# Swaps in a minibinder against a PadR family regulator

The target is a PadR family transcriptional regulator from Actinomycetota.

Target sequence: MFASGVAPVILGFLACGPRSGYDIKTTVDRSTRFFWAASYGSIYPELSRLEREGLIAGEAASSGGRRRKSYRITDAGRDALAAWLRSEGAGWELRDEGLLKIFFADSVAPGEALERVRALRADRERTRERLYAVRDDPARPRGGSSELALDYGIAIYERTIEWCRETEARLARRRRAAPDEGRSAA

Starting binder sequence: MKFKSKEDLRKYIHDFMEENYIIYEEVYERKERRKEEGGDDDEIKKLEEKLKKLLDLFDFFDYILWYYL

A model of the two together, with the target as the first chain:
């Protein structure tokens, strides 16, 4: 089991070829970030730890005249990645701040839930546009299982946006009818 | 400072981060060299603190780019 949640991300991208820590982060932003957070502050310390454990190895590299450290996955790293991929569990550690605000909205004010759903929809619409930009990028690597994750992400965000619209309509109707709702008044 | 569009601001931030990433790489390599040379623990700690500050700066601008631009 990996000590941090960014270890499999680092190993997964390095299995596709050597990369710098910066390259890993920019690739994350164009791929896994939509479902798996990875910050500079988590990636760089994890690179050091994985290197000390012998799962990756640093090597000299140059690109466009720039000097920077590149990493490659080792055989031990490939074994650890494969073991993780095959292990039981498809853990879902959902941390959705927008949904959390919706959950507690009634604790604040009667109209707050509607406003929190509207805010969530706006956020998901922005992220959906980022996913479309990734899908439509002609330079994006094609084929392989990573496209399944992109398709899943688009489907989830589209369904969430639909849910938000329906919920806004329902909450707006309930707000108009609130004084006359006998079962709710009980 | 005046920006004509969100795209201009995004590019400015990306260029700023790339320039400072070069600095990050230089500090990181210096830290690793000092560790291999058996360098003073206080000096290595100072370099690690500088690296952390640079990472925090990168993550702040990454947050701005992701959530606001």
């Amino acid at each position: 089991m990996f000590a941090s949640g960014v270890a499999p991300v680092i190993l997964g991208f390095l299995a596709c070829g050597p990369r710098s820590g910066y390259d890993i982060k920019t690739t994350v932003d164009r791929s896994t970030r939509f479902f798996w957070a990875a910050s500079y502050g988590s990636i760089y310390p994890e690179l050091s730890r994985l290197e000390r454990e012998g799962l990756i190895a640093g090597e000299a590299a140059s690109s466009g005249g720039r000097r920077r450290k590149s990493y490659r996955i080792t055989d031990a790293g490939r074994d650890a990645l494969a073991a993780w991929l095959r292990s039981e569990g498809a853990g879902w550690e959902l941390r959705d701040e927008g949904l959390l605000k919706i959950f507690f909205a009634d604790s604040v004010a009667p109209g707050e839930a509607l406003e929190r759903v509207r805010a969530l929809r706006a956020d998901r619409e922005r992220t959906r546009e980022r996913l479309y930009a990734v899908r439509d990028d002609p330079a994006r690597p094609r084929g392989g299982s990573s496209e399944l994750a992109l398709d899943y992400g688009i489907a989830i965000y589209e369904r969430t946006i639909e849910w938000c619209r329906e919920t806004e309509a329902r909450l707006a109707r309930r707000r108009r009818a609130a004084p006359d709702e006998g079962r709710s008044a009980a | 400072m005046k920006f004509k569009s969100k795209e201009d601001l995004r590019k400015y931030i990306h260029d700023f981060m790339e320039e400072n990433y070069i600095i990050y790489e230089e500090v990181y390599e210096r830290k690793e060299r000092r560790k291999e040379e058996g360098g003073d623990d206080d000096e290595i700690k100072k370099l690690e603190e500088k690296l952390k500050k640079l990472l925090d700066l990168f993550d702040f601008f990454d947050y701005i780019l992701w959530y606001y631009l």

All structures and binding outcomes described here come from computation, not measurement.

1. In the starting binder, the first parent sequence, E25 grazes target R68 and K69, and Y28 hydrogen-bonds to target S48. In which direction, if any, does E25M+Y28H move binding? No clear change is predicted, so the parent sequence stays. M25 rests against target K69, while H28 loses the hydrogen bond. The binder shifts, giving up some contacts with target Y44 as its H14 gains a hydrogen bond to target Y40, so gains may offset losses.

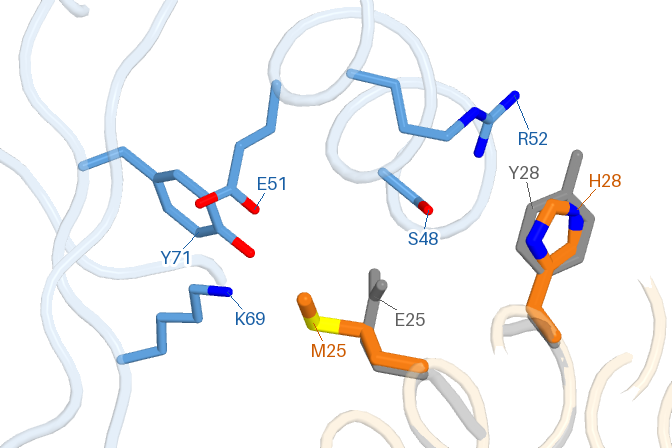
E25M+Y28H near target S48, R52 and K69, with the old binder laid onto the new pose, old side chains in gray, new ones in orange and target residues in blue. Only one of the repeated predictions is pictured each time, with dashes for its possible hydrogen bonds; the description keeps to bonds found in a majority of the models.

2. Binder E18 lies against target Y22. Might the E18H variant be expected to bind more poorly? No, binding should be similar, and the swap is not kept. Histidine meets the same ring, which suggests that this contact does not require an acid.

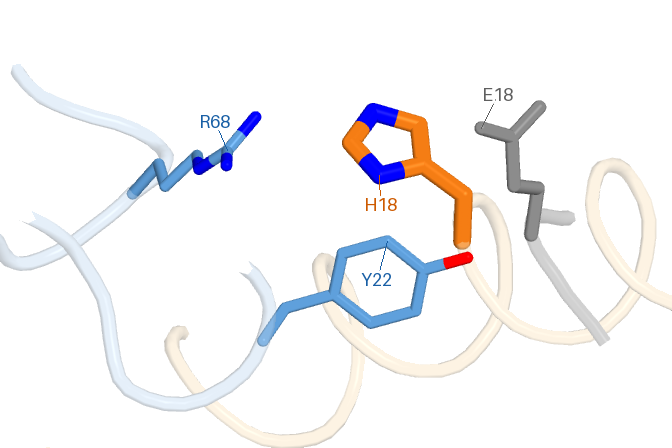
E18H beside target Y22 and R68.

3. Binder E29 has no lasting target contact, and binder Y67 only brushes target D123 and R126. Does E29D+Y67N bind less or more avidly than the parent sequence? About equally avidly, by prediction, and the pair is dropped. Neither new residue holds a contact, so there is probably little at stake.

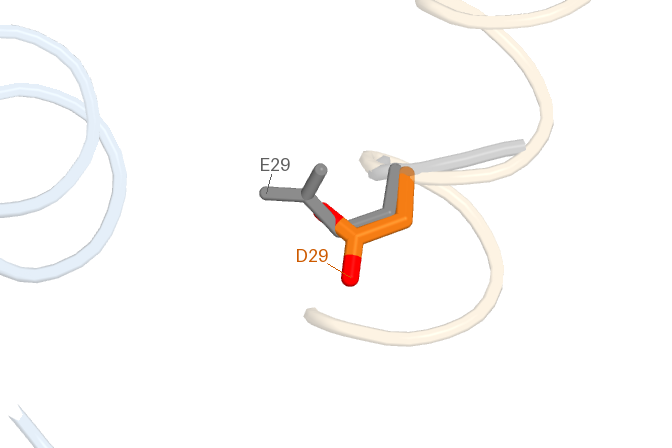
E29D, with the old binder laid onto the new pose and no target residue near enough to draw.

4. Binder Y21 sits against target Y22 and Y44, and binder Y28 hydrogen-bonds to target S48. Does Y21N+Y28H damage the interface? No, binding likely holds, and the parent sequence is unchanged. N21 retains only target Y44, and H28 just reaches target R52. In a shifted pose, new hydrogen bonds from binder H14 and E18 to target Y40 and the Y22 backbone may compensate.

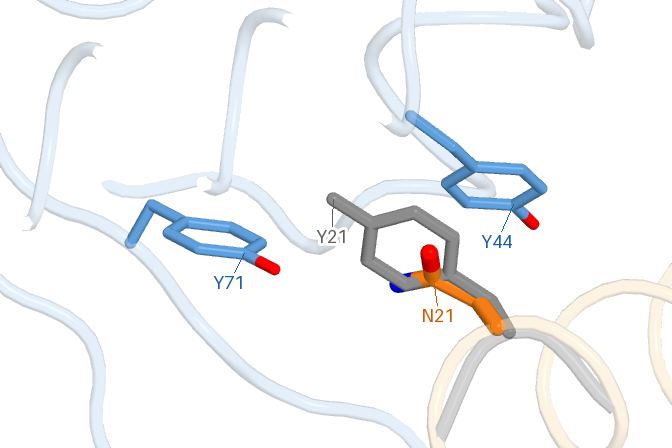
Y21N near target Y44 and Y71, with the old binder laid onto the new pose.

5. Suppose E36R were introduced in the binder's first helix, at a site with no steady target contact. What would happen to binding? Probably little change at all, so the swap is left behind. The arginine finds no partner either, which may be why reversing the charge matters so little.

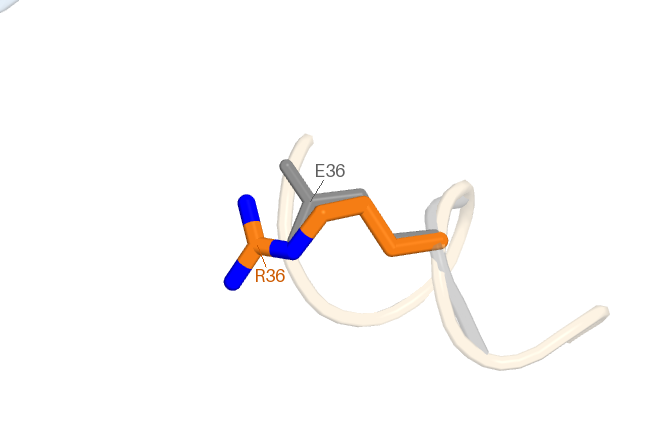
E36R, with the old binder laid onto the new pose and no target residue within drawing range.

6. Y21F removes the hydroxyl from the binder ring that meets target Y22 and Y44. Which way does binding move? Neither way in the prediction, and the parent sequence stands. F21 settles against target Y44, L47 and Y71 as the pose shifts. Binder D15 gains a salt bridge to target R66, but binder Y24 and L55 leave target Y44, in what appears to be an even trade overall.

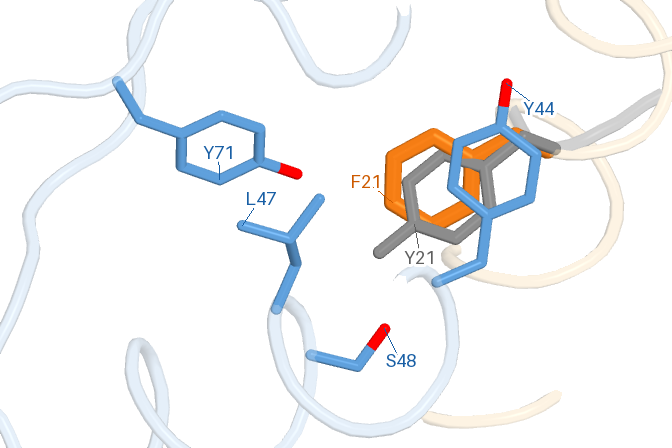
Y21F among target Y44, L47, S48 and Y71, with the old binder laid onto the new pose.

7. On the binder's second helix, L55 nestles against target Y40, G41 and Y44, and D62 forms salt bridges with target K25 and R33. Might L55P+D62S bind more poorly? Yes, poorer binding is expected, and the pair is discarded. No reliable pose emerges. Proline tends to disrupt helices and serine cannot form salt bridges, so either could be responsible.

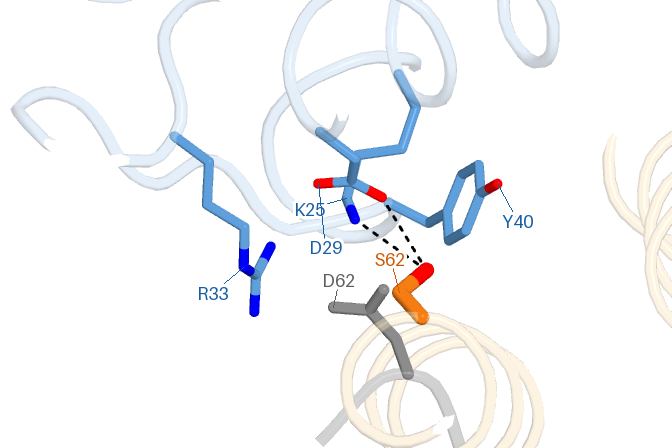
D62S with target K25, D29, R33 and Y40.

8. Binder L55 contacts target Y40, G41 and Y44, while binder W66 lies against target R33 and R130. Is L55Y+W66Q a less or more avid binder? Less avid, as modelled, so it is set aside. Its placement is too uncertain to read contacts from. Tyrosine might crowd the leucine's site, or glutamine might lack the broad face that tryptophan offers the arginines.

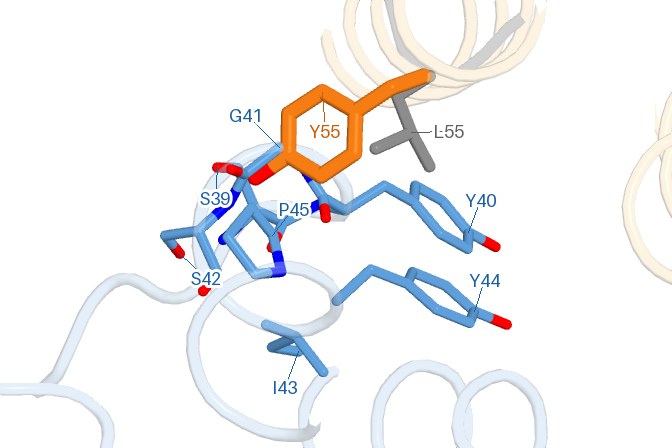
L55Y near target Y40, G41, Y44 and P45, with the variant laid onto the earlier design's pose.

9. Binder L65 and W66 both make backbone hydrogen bonds to target R130, and W66 also leans on target R33 and R130. Does L65F+W66I harm the interface? Yes, binding likely suffers, and neither swap is kept. The variant cannot be placed with confidence. Losing an aromatic ring beside the arginines is a plausible cause, though the phenylalanine may contribute.

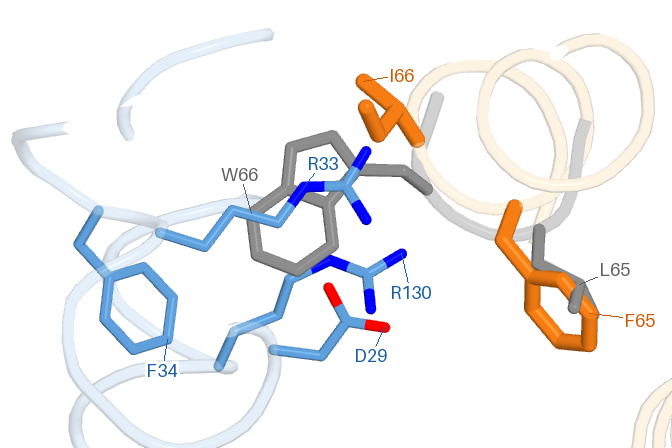
L65F+W66I near target R33, F34 and R130, with the variant laid onto the earlier design's pose.

10. Suppose E18V+W66F replaced the binder's glutamate at target Y22 and its tryptophan at target R33 and R130. What would become of binding? It would probably weaken, so the parent sequence remains. There is no dependable pose to explain why. A smaller ring may not substitute for tryptophan, but valine is also a poor helix former.

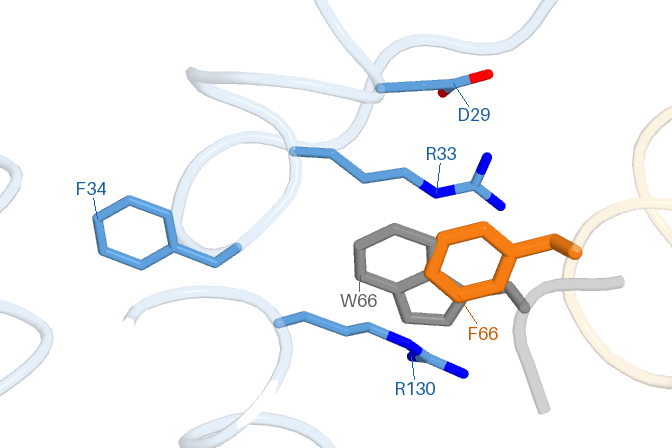
W66F with target D29, R33, F34 and R130.

11. Binder Y21 touches target Y22 and Y44, and the backbone of binder L65 bonds to target R130. In which direction does Y21S+L65M take binding? Predicted binding improves greatly, and this variant becomes the parent sequence. S21 keeps target Y22 and hydrogen-bonds to target R68, while M65 preserves the backbone bond. Binder I22 now contacts target R68, and binder E25 gains a salt bridge to that arginine and a hydrogen bond to the target K69 backbone. The small polar serine may make room for this network, although the round does not separate the two swaps.

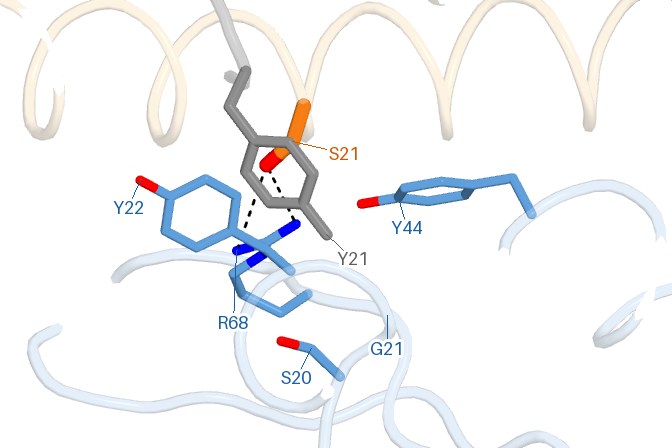
Y21S with target Y22, Y44 and R68.

12. Binder N20 has no regular target partner, and binder M65 holds the backbone bond to target R130. Should N20Q+M65L be expected to bind more poorly? No, it should bind better, and both swaps carry forward. Q20 makes no steady contact and the restored leucine only skims target R130, so the contacts do not explain the gain. Since methionine proves dispensable, Y21S looks the likelier source of the previous round's advance.

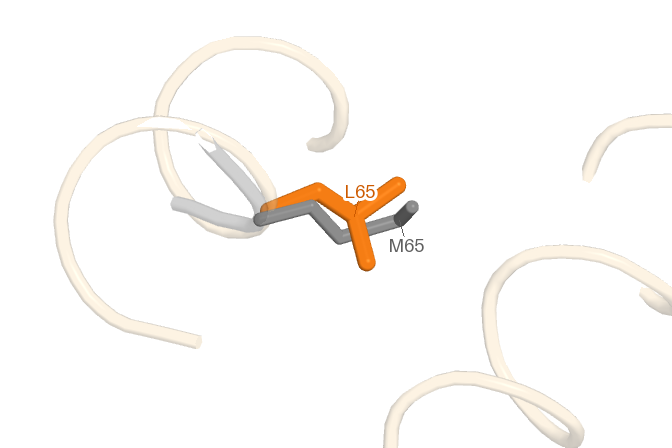
M65L, with no target residue close enough to show.

13. Binder D62 pairs with target K25 and R33, touches target Y40 and sits near the like charge of target D29, while binder L65 skims target R130. Does D62E+L65E bind less or more avidly? Far less avidly, by prediction, and it is rejected. E62 keeps both salt bridges but leaves target Y40, and E65 makes a backbone bond to target R130. The pose shifts, and binder S21 and E25 lose their bonds to target R68. That distant disruption may be the cost, though it cannot be assigned to either swap.

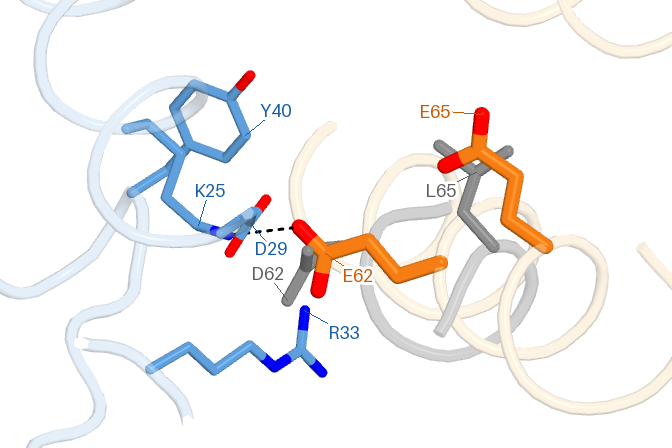
D62E+L65E with target K25, D29, R33 and Y40.

14. Binder Y28 both rests on target S48 and hydrogen-bonds to it. Does Y28F damage the interface? Yes, binding likely suffers, so tyrosine stays. Phenylalanine keeps the touch but lacks the bonding hydroxyl, and a new contact between binder F58 and target Y44 apparently does not repay the loss. The bond seems useful in this pose. Y28H loses it without a net penalty in earlier rounds, but alongside other swaps and in shifted poses.

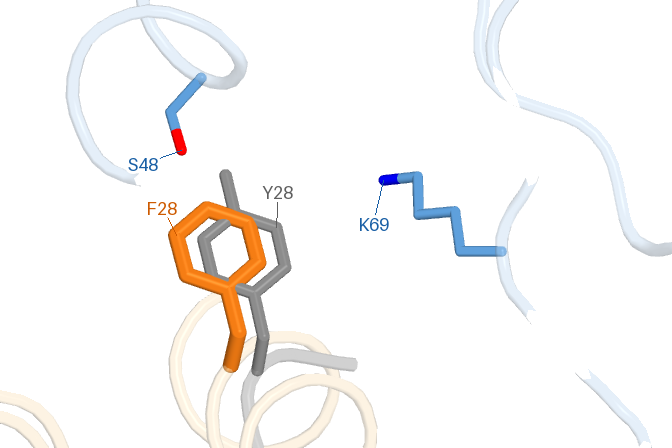
Y28F beside target S48 and K69.

15. Binder M17 lies against target Y22 and Y40, and binder Y24 against target Y44. If M17S+Y24F were introduced, what would happen to binding? It would probably weaken sharply, and the pair is not adopted. F24 still meets target Y44, but S17 hardly reaches its two tyrosines, and binder E25 loses contacts with target R68 and K69. Removing methionine's long nonpolar chain may leave a gap, though Y24F could share the blame.

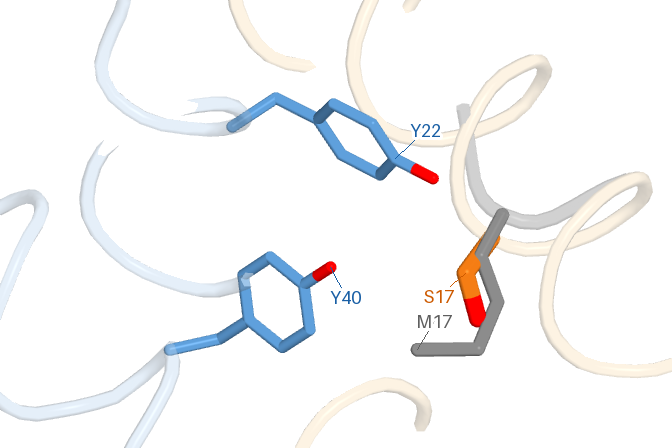
M17S beside target Y22 and Y40.

16. Binder L65 grazes target R130, while binder W66 covers target R33 and R130 and makes a backbone bond to the latter. Which way does L65Y+W66Y move binding? Computed binding deteriorates greatly, and the parent sequence is retained. Y65 has no steady partner, and Y66 touches both arginines but loses the bond. Binder E25 also trades contacts at target R68 and K69 for target Y44. Either change in contacts could underlie the decline.

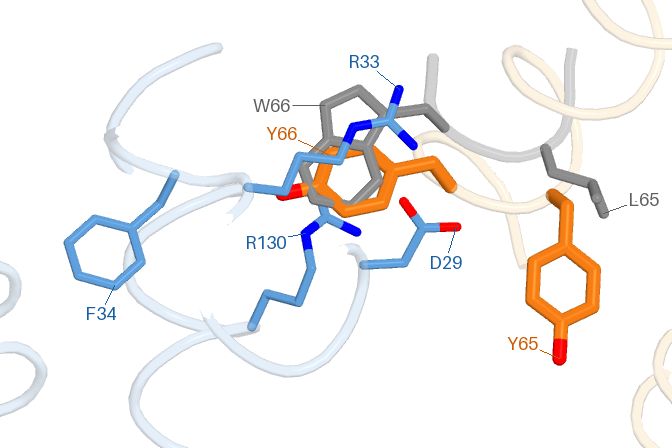
L65Y+W66Y with target D29, R33, F34 and R130.

17. Binder F58, on the second helix, presses against target Y40. Might F58L be expected to bind more poorly? No, it should bind better, and the swap is kept. Leucine contacts the same tyrosine, so the contacts alone give no reason. A smaller, helix-friendly side chain may simply fit more comfortably.

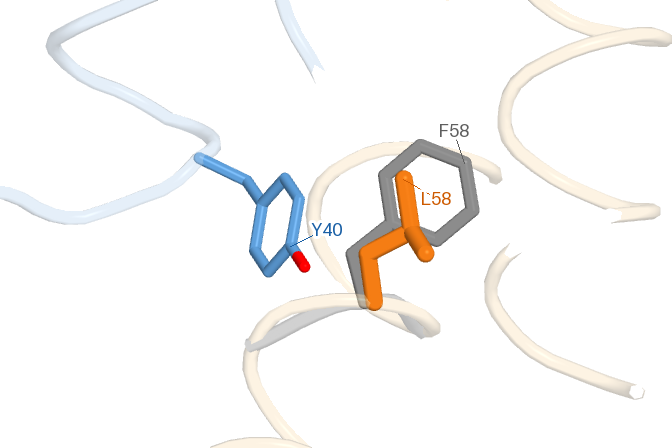
F58L beside target Y40.

The best design overall comes from round 17, carries N20Q+Y21S+F58L, and is predicted to bind far better than the starting binder, with a confidently modelled interface.

Final binder sequence: MKFKSKEDLRKYIHDFMEEQSIIYEEVYERKERRKEEGGDDDEIKKLEEKLKKLLDLLDFFDYILWYYL

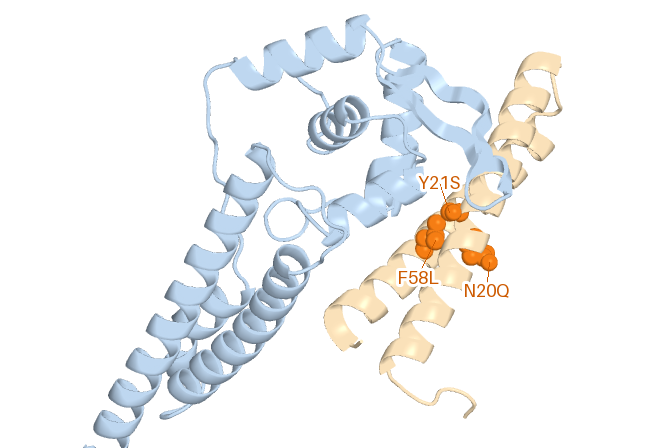
The whole final complex, with the target in pale blue, the binder in pale orange and side chains that differ from the start as orange spheres.

The predictions favor a binder that covers target Y22, Y40 and Y44. Binder M17, L55 and L58 supply nonpolar side chains around target Y40, with leucine preferred to phenylalanine at 58. Binder Y24 meets target Y44, and binder E18 meets target Y22.

They also favor a polar network around that patch. A small hydrogen-bonding serine at binder position 21 engages target R68 together with binder E18, I22 and E25, while binder E19 pairs with target R66 and the hydroxyl of binder Y28 bonds to target S48. On the binder's second helix, D59 bonds to the backbone of target Y40 and G41, D62 offers an acid to target K25 and R33, and W66 lays a large ring against target R33 and R130.

Predicted binding argues against Y28F and, less certainly because they appear only in pairs, against shortening binder M17, putting proline or tyrosine at 55, or replacing binder D62 or W66. Swaps at binder positions 29, 36 and 67, which have little contact with the target, bring no predicted benefit.